# An antibody Fv against a bacterial FAS1 domain

The binder, an antibody Fv, covered a surface of a bacterial FAS1 domain-containing protein made largely of loops. This surface comprised a hydrophobic patch with an acidic rim, a glycine-rich loop with exposed backbone, and the end of the target chain.

Target: MTAADLVDTLKGEGPFTVFAPSDDAFAALPEGTVETLVKPENKDRLTAILLLHVLPGKVMAADVAGQVLDPGTAGGATVHIDGSNGVTVNAANVVTADIECTNGVIHVIDAVLLPSG

Starting design: VH: DVQLQESGPSLVKPSQTLSLTCSVTGDSITRHGWSWIRKFPGNRLEYMGYVFSRRFAIYNPSLKSRISITRDTSKNQYYLDLNSVTTEDTATYYCANNTLEYWGQGTLVTVSA VL: DIVLTQSPATLSVTPGNSVSLSCRASQSVGDYLHWYQQKSHESPRLLIKYASRRASGIPSRFRGRGRGTRFRLSINSVETEDFGMYFCQQSLEPNKTFGGGTKLEIK

Computed backbone of the complex, before any changes:
Amino acid sequence: MTAADLVDTLKGEGPFTVFAPSDDAFAALPEGTVETLVKPENKDRLTAILLLHVLPGKVMAADVAGQVLDPGTAGGATVHIDGSNGVTVNAANVVTADIECTNGVIHVIDAVLLPSG
Amino acid sequence: DVQLQESGPSLVKPSQTLSLTCSVTGDSITRHGWSWIRKFPGNRLEYMGYVFSRRFAIYNPSLKSRISITRDTSKNQYYLDLNSVTTEDTATYYCANNTLEYWGQGTLVTVSA
Amino acid sequence: DIVLTQSPATLSVTPGNSVSLSCRASQSVGDYLHWYQQKSHESPRLLIKYASRRASGIPSRFRGRGRGTRFRLSINSVETEDFGMYFCQQSLEPNKTFGGGTKLEIK
């Protein structure tokens, strides 16, 4: 499953929340990470990574202000959201919040969400 | 609190379709993804798949040609359809949320002539 | 599929003693490994999430550890209500898999 396939699958449905890494967030990945993940043998791992970036429902920055949550993602793993001082998702900071679209909201983050461990 | 309850037939004939319903109370089904799991005789658990939205579901590859998981938001229910069953599909079937934290009670389905 | 192998298949223990259950993954799952308890005629109950975090309401005598391919569930001072089946489960991939289980029974 590619990112484009996921977008097409979610069109016309929702609402959803998407954490979108910035270009700088991708540049911060260890060298060769993207090249390795796109190999066919890593399809399931790539899918798991993509699904970490999607939540059911529309979650605005105000909804998490002052809150600490562990919501389930589209892949069934959870992420850790801390709204105590700005908003973080796992180790990533939300750098642009509340980009509304027809079927949900996008938050730009400064690191790619990866399976912890 | 979120509660899940399986319902459907306890006996299905080989080659037919097994159809089960999970009724969800305590939250809207749009706020979670929803899974089906089964336990075979001998205590082996098998994850069957989940539905996340109307068009988004992921299935266990061993079942992919036979399985469909769907939902109806107006009834707050989601469903399992498993086609072309054999006696090897005899199991206790559970519904659960996508993080597998909340489970139904389970329903035993026997596939027999 | 990621195969999870649990050992031993059966573990007999006298209440009050401590035990440790093993789960081995066929490939690294990071810390995306969870533990469930299932007693007779009940649904599975989540005990430990993400290798080491106790789920809400789980007694502190249950402890998980591990990372990658090797995981253990420890139960200190086993109580009579602890007897039953224990399963590990990985969530690294959306196609989740379970281990074959360990039966904990009274000695």

All structures and outcomes here were computed, and none was measured in an experiment. Heavy and light residues belong to the binder and are numbered sequentially along each chain. Each trial started from the best design so far, called the parent.

## The glycine-rich loop

Trial 1 put leucine in place of light Lys96, which hydrogen-bonded to the backbone of target Gly75 and lay against Gly76. The change severely compromised predicted affinity. No reliable binding mode emerged, plausibly because leucine offered nothing polar to the exposed backbone.

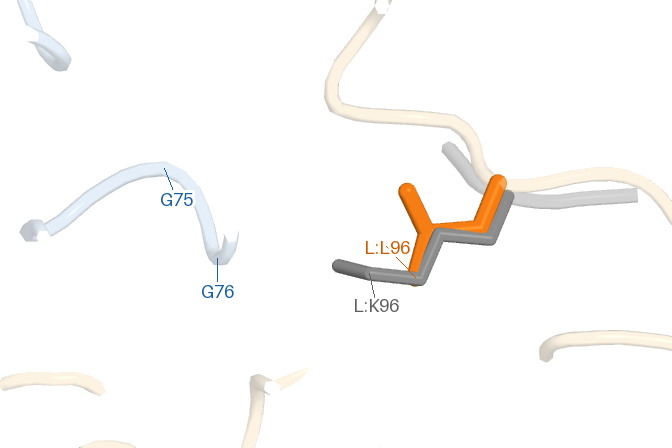
Leucine (orange) in place of light Lys96 (gray), with target Gly75 and Gly76 (blue). Each close-up shows one of several predicted models, with close polar atoms joined by dashes; the discussion ignores those that don't recur across predictions.

Trial 2 put aspartate in place of heavy Asn98, which rested on target Gly76. Against the parent, the variant lost on predicted affinity. Its placement was uncertain, but a negative charge may have been unwelcome among the loop's carbonyl oxygens.

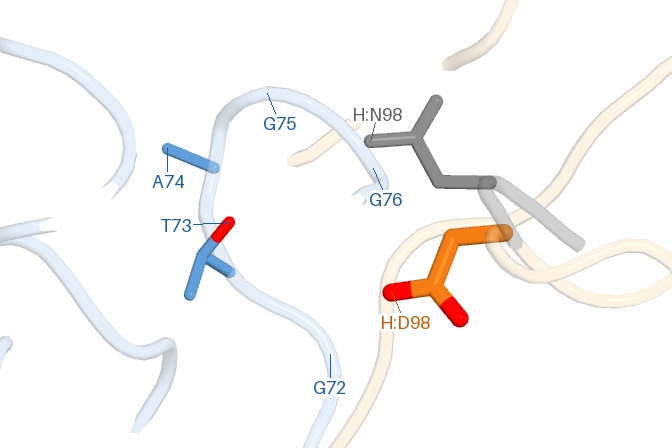
Aspartate in place of heavy Asn98, with target Gly72 through Gly76.

## The edges under CDR-H1 and CDR-L1

Trial 3 put asparagine in place of heavy Arg31, which grazed target Pro56. This was expected to raise affinity, and the variant became the parent. The asparagine only brushed target Pro56 and Gly57, but heavy Phe52 gained contact with target Leu55, so the benefit may have been indirect.

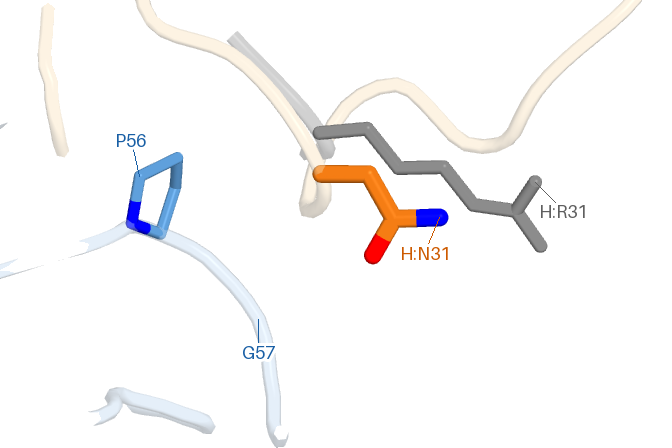
Asparagine in place of heavy Arg31, with target Pro56 and Gly57.

Trial 4 put aspartate in place of light Gly30, which just reached target Ser116 and Gly117. The change left predicted affinity about the same and was not kept. The aspartate settled against target Ser116 while light Tyr32 lost its packing there, suggesting an even trade.

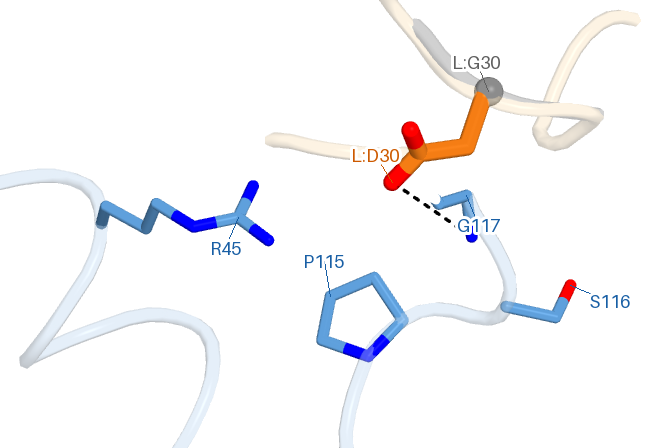
Aspartate in place of light Gly30, with target Arg45, Pro115, Ser116 and Gly117.

## The hydrophobic patch and its neighbours

Trial 5 put asparagine in place of heavy Ser53, which hydrogen-bonded to target Glu13 and touched Phe16. The variant lost heavily to the parent on predicted affinity. It could not be placed reliably; perhaps the larger amide did not fit with the surrounding residues as they then stood.

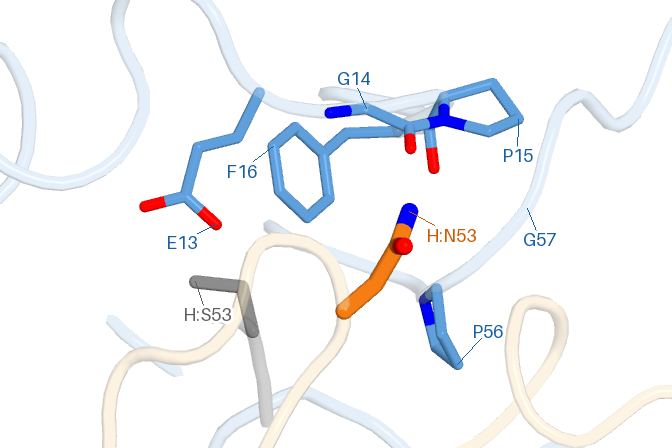
Asparagine in place of heavy Ser53, overlaid on the parent's pose, with target Glu13, Pro15, Phe16 and Pro56.

Trial 6 put alanine in place of light Pro94, which sat against target Leu51. This was expected to lower affinity. Alanine barely reached target Leu51 and Gly75, and probably lacked both the ring's nonpolar surface and its hold on loop shape.

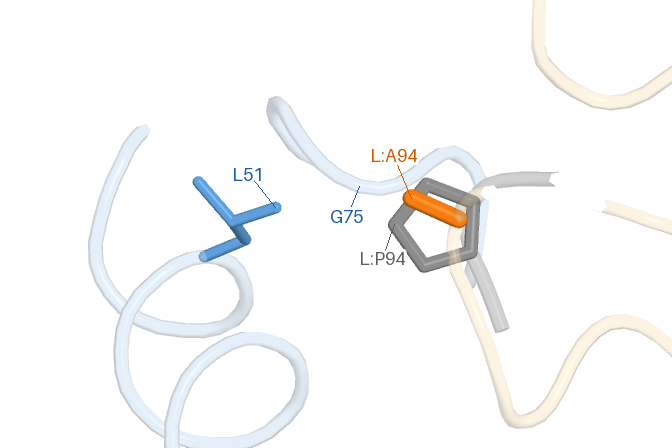
Alanine in place of light Pro94, with target Leu51 and Gly75.

Trial 7 put alanine in place of heavy Ser53, removing the hydroxyl that bonded to target Glu13. The change spared predicted affinity but was not kept. Alanine still touched target Phe16, although heavy Arg55 stopped leaning on target Glu13. The serine's hydrogen bond apparently contributed little.

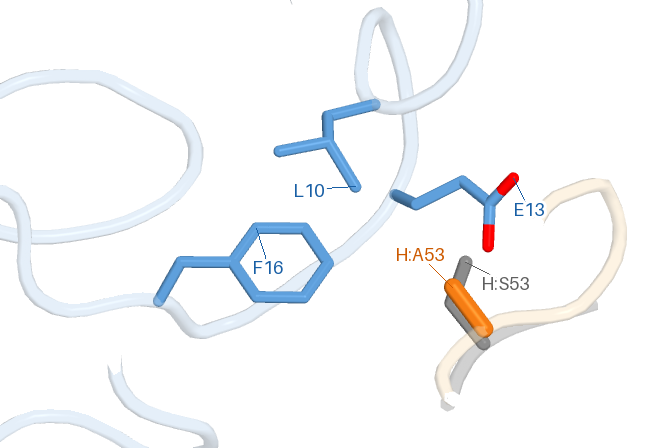
Alanine in place of heavy Ser53, with target Leu10, Glu13 and Phe16.

Trial 8 combined arginine in place of heavy Tyr50, serine in place of heavy Phe56 and arginine in place of light Lys96. The tyrosine had touched target Ala74 and bonded to its backbone, the phenylalanine had covered target Met1, Leu6, Thr9, Leu10 and Leu51, and the lysine had skimmed target Gly75 and Gly76. The variant lost badly on predicted affinity and gave no dependable structure. Lost hydrophobic cover and a buried charge were plausible causes, but no single change could be blamed.

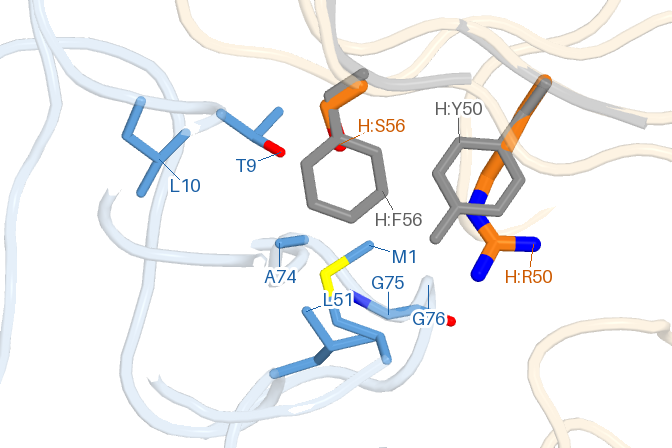
Serine in place of heavy Phe56 and arginine in place of heavy Tyr50, overlaid on the parent's pose, with target Thr9, Leu10, Leu51 and Ala74.

## The light-chain side

Trial 9 combined arginine in place of heavy Asn31, tryptophan in place of light Tyr32 and phenylalanine in place of light Tyr50. Heavy Asn31 had brushed target Pro56 and Gly57, light Tyr32 had lain across target Ala77, Pro115 and Ser116, and light Tyr50 had hydrogen-bonded to the backbone and side chain of target Thr78. Together the changes were expected to lower affinity sharply.

The arginine grazed target Pro56, and the tryptophan contacted target Leu52, Ala77 and Pro115 and bonded to Ser116. The phenylalanine touched target Thr78 without hydrogen bonds, and heavy Arg55 lost its packing against target Glu13. The missing hydroxyl and the reversal of trial 3 may both have contributed, while the tryptophan's effect remained unknown.

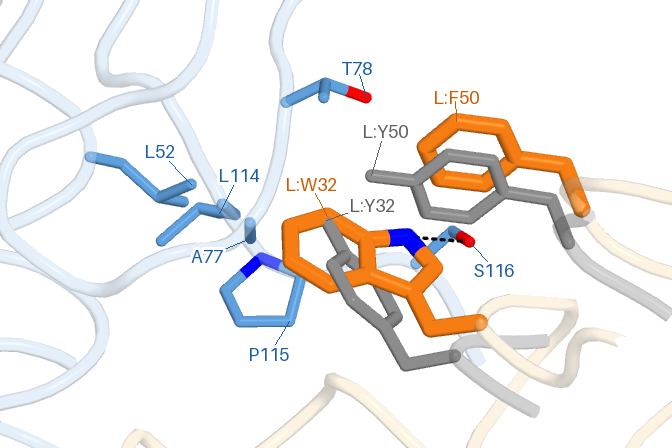
Tryptophan in place of light Tyr32 and phenylalanine in place of light Tyr50, with target Leu52, Ala77, Thr78, Pro115 and Ser116.

Trial 10 put asparagine in place of light Ser91, which lightly touched target Ala77. The change boosted predicted affinity and was carried forward. Its faint contacts with target Gly76 and Ala77 did not explain the gain, though an amide is a reasonable partner for exposed backbone.

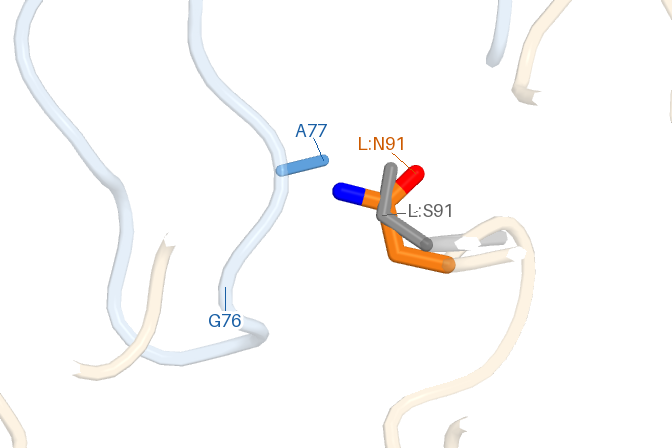
Asparagine in place of light Ser91, with target Gly76 and Ala77.

## The acidic rim and the surface around target Pro56

Trial 11 combined phenylalanine in place of heavy Gly33 with asparagine in place of both heavy Ser53 and heavy Arg54. The glycine had made no steady contact, the serine had engaged target Glu13 and Phe16, and the arginine's backbone had bonded to target Glu13. The variant tied with the parent on predicted affinity and was not kept.

The phenylalanine covered target Leu55, Pro56, Thr73 and Ala74. Heavy Asn53 bonded to the backbone of target Thr9 and Glu13, while heavy Asn54 found no lasting partner. Heavy Thr30 reached target Pro15 and heavy Arg55 formed a salt bridge with target Asp8, but heavy Phe52 left target Pro56 and light Leu92 left target Pro115. Gains and losses may have cancelled.

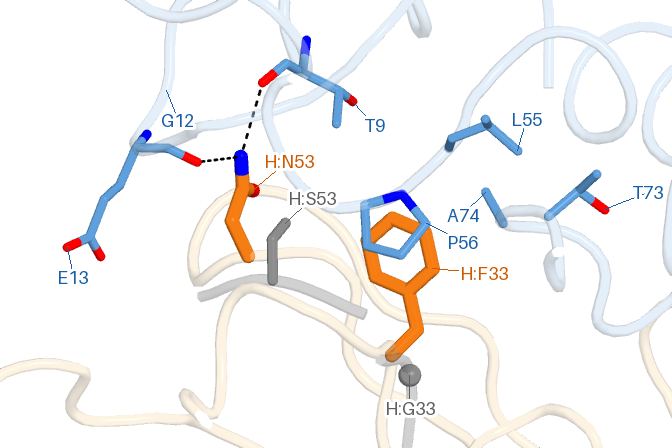
Asparagine in place of heavy Ser53 and phenylalanine in place of heavy Gly33, with target Thr9, Glu13, Leu55, Pro56 and Ala74.

Trial 12 combined phenylalanine in place of heavy Tyr50, asparagine in place of heavy Ser53 and leucine in place of heavy Phe56. On the target, the tyrosine had bonded to Ala74, the serine had engaged Glu13 and Phe16, and the old phenylalanine had rested on Thr9 and Leu51. The set was expected to raise affinity, and all three changes entered the parent.

Heavy Phe50 still touched target Ala74, without the hydrogen bond, and heavy Leu56 still met target Thr9 and Leu51. Heavy Asn53 bonded to the backbone of target Thr9 and Glu13. Nearby, heavy Thr30 reached target Pro15, heavy Phe52 left target Leu10, and heavy Arg55 exchanged a bond to the backbone of target Asp8 for contact with Lys11 and Gly12. Given trial 5, the asparagine apparently depended on context. Smaller neighbours may have let it settle, though light Asn91 was now present too, and no change could be credited alone.

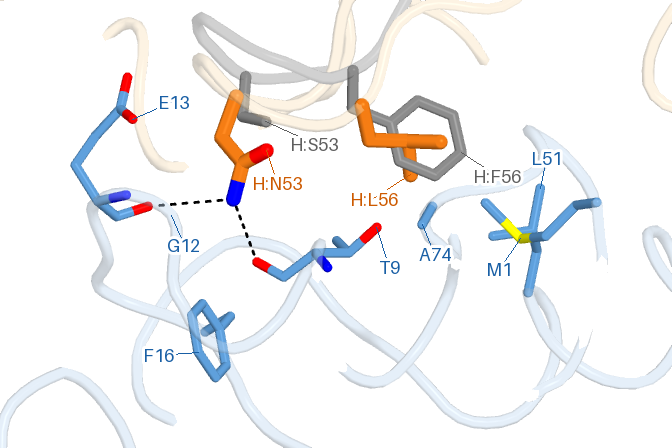
Leucine in place of heavy Phe56 and asparagine in place of heavy Ser53, with target Thr9, Glu13, Phe16 and Leu51.

Trial 13 put tyrosine in place of heavy His32, which skimmed target Pro56. The change spared predicted affinity, and the parent stayed. Tyrosine made the same marginal contact, suggesting that neither ring contributed much.

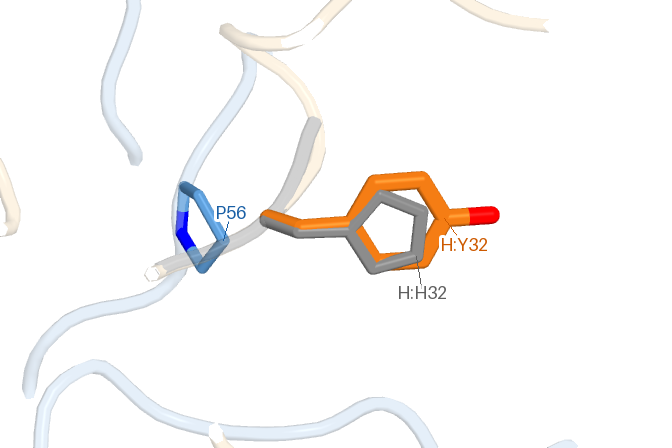
Tyrosine in place of heavy His32, with target Pro56.

Trial 14 put arginine in place of heavy Gly33, which by then just reached target Pro56. The variant lost to the parent by a wide margin on predicted affinity, and its binding mode was unresolved. Since phenylalanine had been accommodated here alongside other changes, burying a charge seemed a likelier cause than size alone.

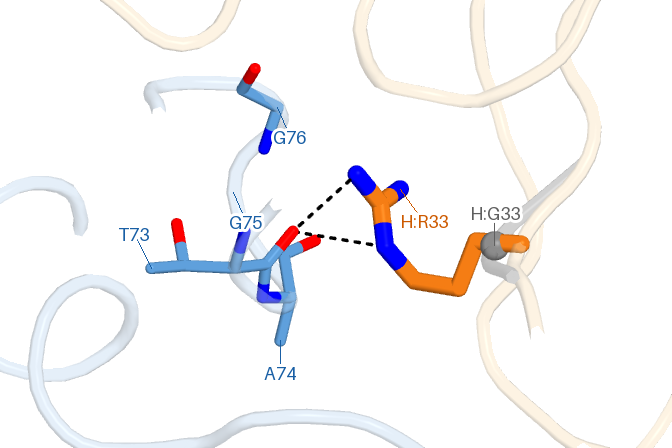
Arginine in place of heavy Gly33, with target Thr73 through Gly76.

## The helices

Trial 15 put tyrosine in place of light Pro94, which in this parent lay against target Thr47 and Ala48. This was expected to lower affinity. Tyrosine contacted target Asp44 and Thr47 instead. With both a smaller and a larger replacement faring worse, proline's shape and rigidity probably mattered.

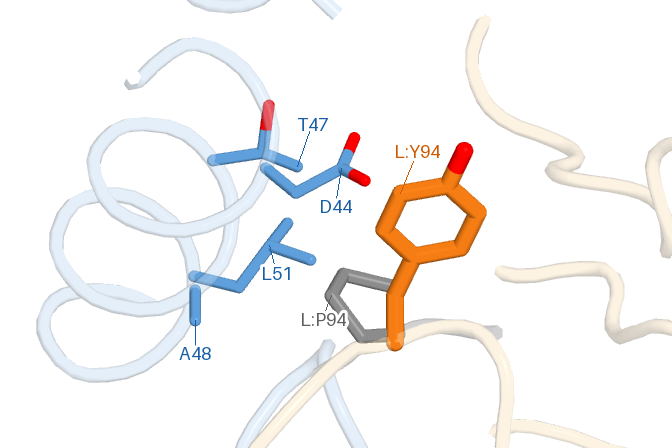
Tyrosine in place of light Pro94, with target Asp44, Thr47, Ala48 and Leu51.

Trial 16 put tyrosine in place of heavy Leu56, which touched target Thr9 and Leu51. The change compromised predicted affinity. Tyrosine kept target Leu51 but traded Thr9 for Leu10, which heavy Phe52 also regained. A bulkier side chain with a polar tip may have suited this largely nonpolar spot less well.

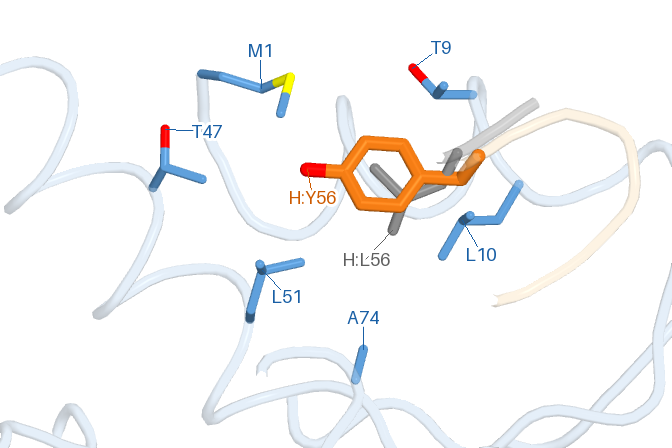
Tyrosine in place of heavy Leu56, with target Thr9, Leu10 and Leu51.

## The whole interface

The best design came from trial 12 and was predicted to bind far better than the start. It carried heavy Asn31, Phe50, Asn53 and Leu56, together with light Asn91.

Final design: VH: DVQLQESGPSLVKPSQTLSLTCSVTGDSITNHGWSWIRKFPGNRLEYMGFVFNRRLAIYNPSLKSRISITRDTSKNQYYLDLNSVTTEDTATYYCANNTLEYWGQGTLVTVSA VL: DIVLTQSPATLSVTPGNSVSLSCRASQSVGDYLHWYQQKSHESPRLLIKYASRRASGIPSRFRGRGRGTRFRLSINSVETEDFGMYFCQQNLEPNKTFGGGTKLEIK

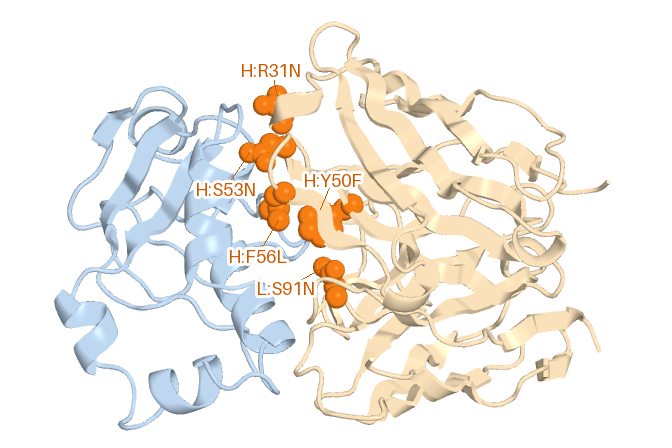
The final complex, with the target pale blue, the binder pale orange and the side chains that differ from the start as orange spheres.

On the hydrophobic patch, the predictions favored nonpolar side chains: heavy Phe50 on target Ala74, and heavy Leu56 on target Thr9 and Leu51. Heavy Phe52, never varied, spread across target Phe16 and Val54 through Pro56. At the acidic rim, heavy Arg54 and Arg71 paired with target Glu13, and heavy Arg55 with target Asp8. A backbone-binding asparagine at heavy 53 was favored only in combination.

Along the target's glycine-rich loop, the predictions favored hydrogen-bond donors. In the final model, heavy Asn98, light Lys96 and light Asn91 bonded to the backbone of target Ala74, Gly75 and Gly76, respectively. Light Tyr50 bonded to target Thr78, and light Tyr32 covered target Pro115 and Ser116.

The predictions also favored keeping light Pro94 against the target helix, and avoiding arginine at heavy 31 or 33, tyrosine at heavy 56, aspartate at heavy 98 and leucine at light 96.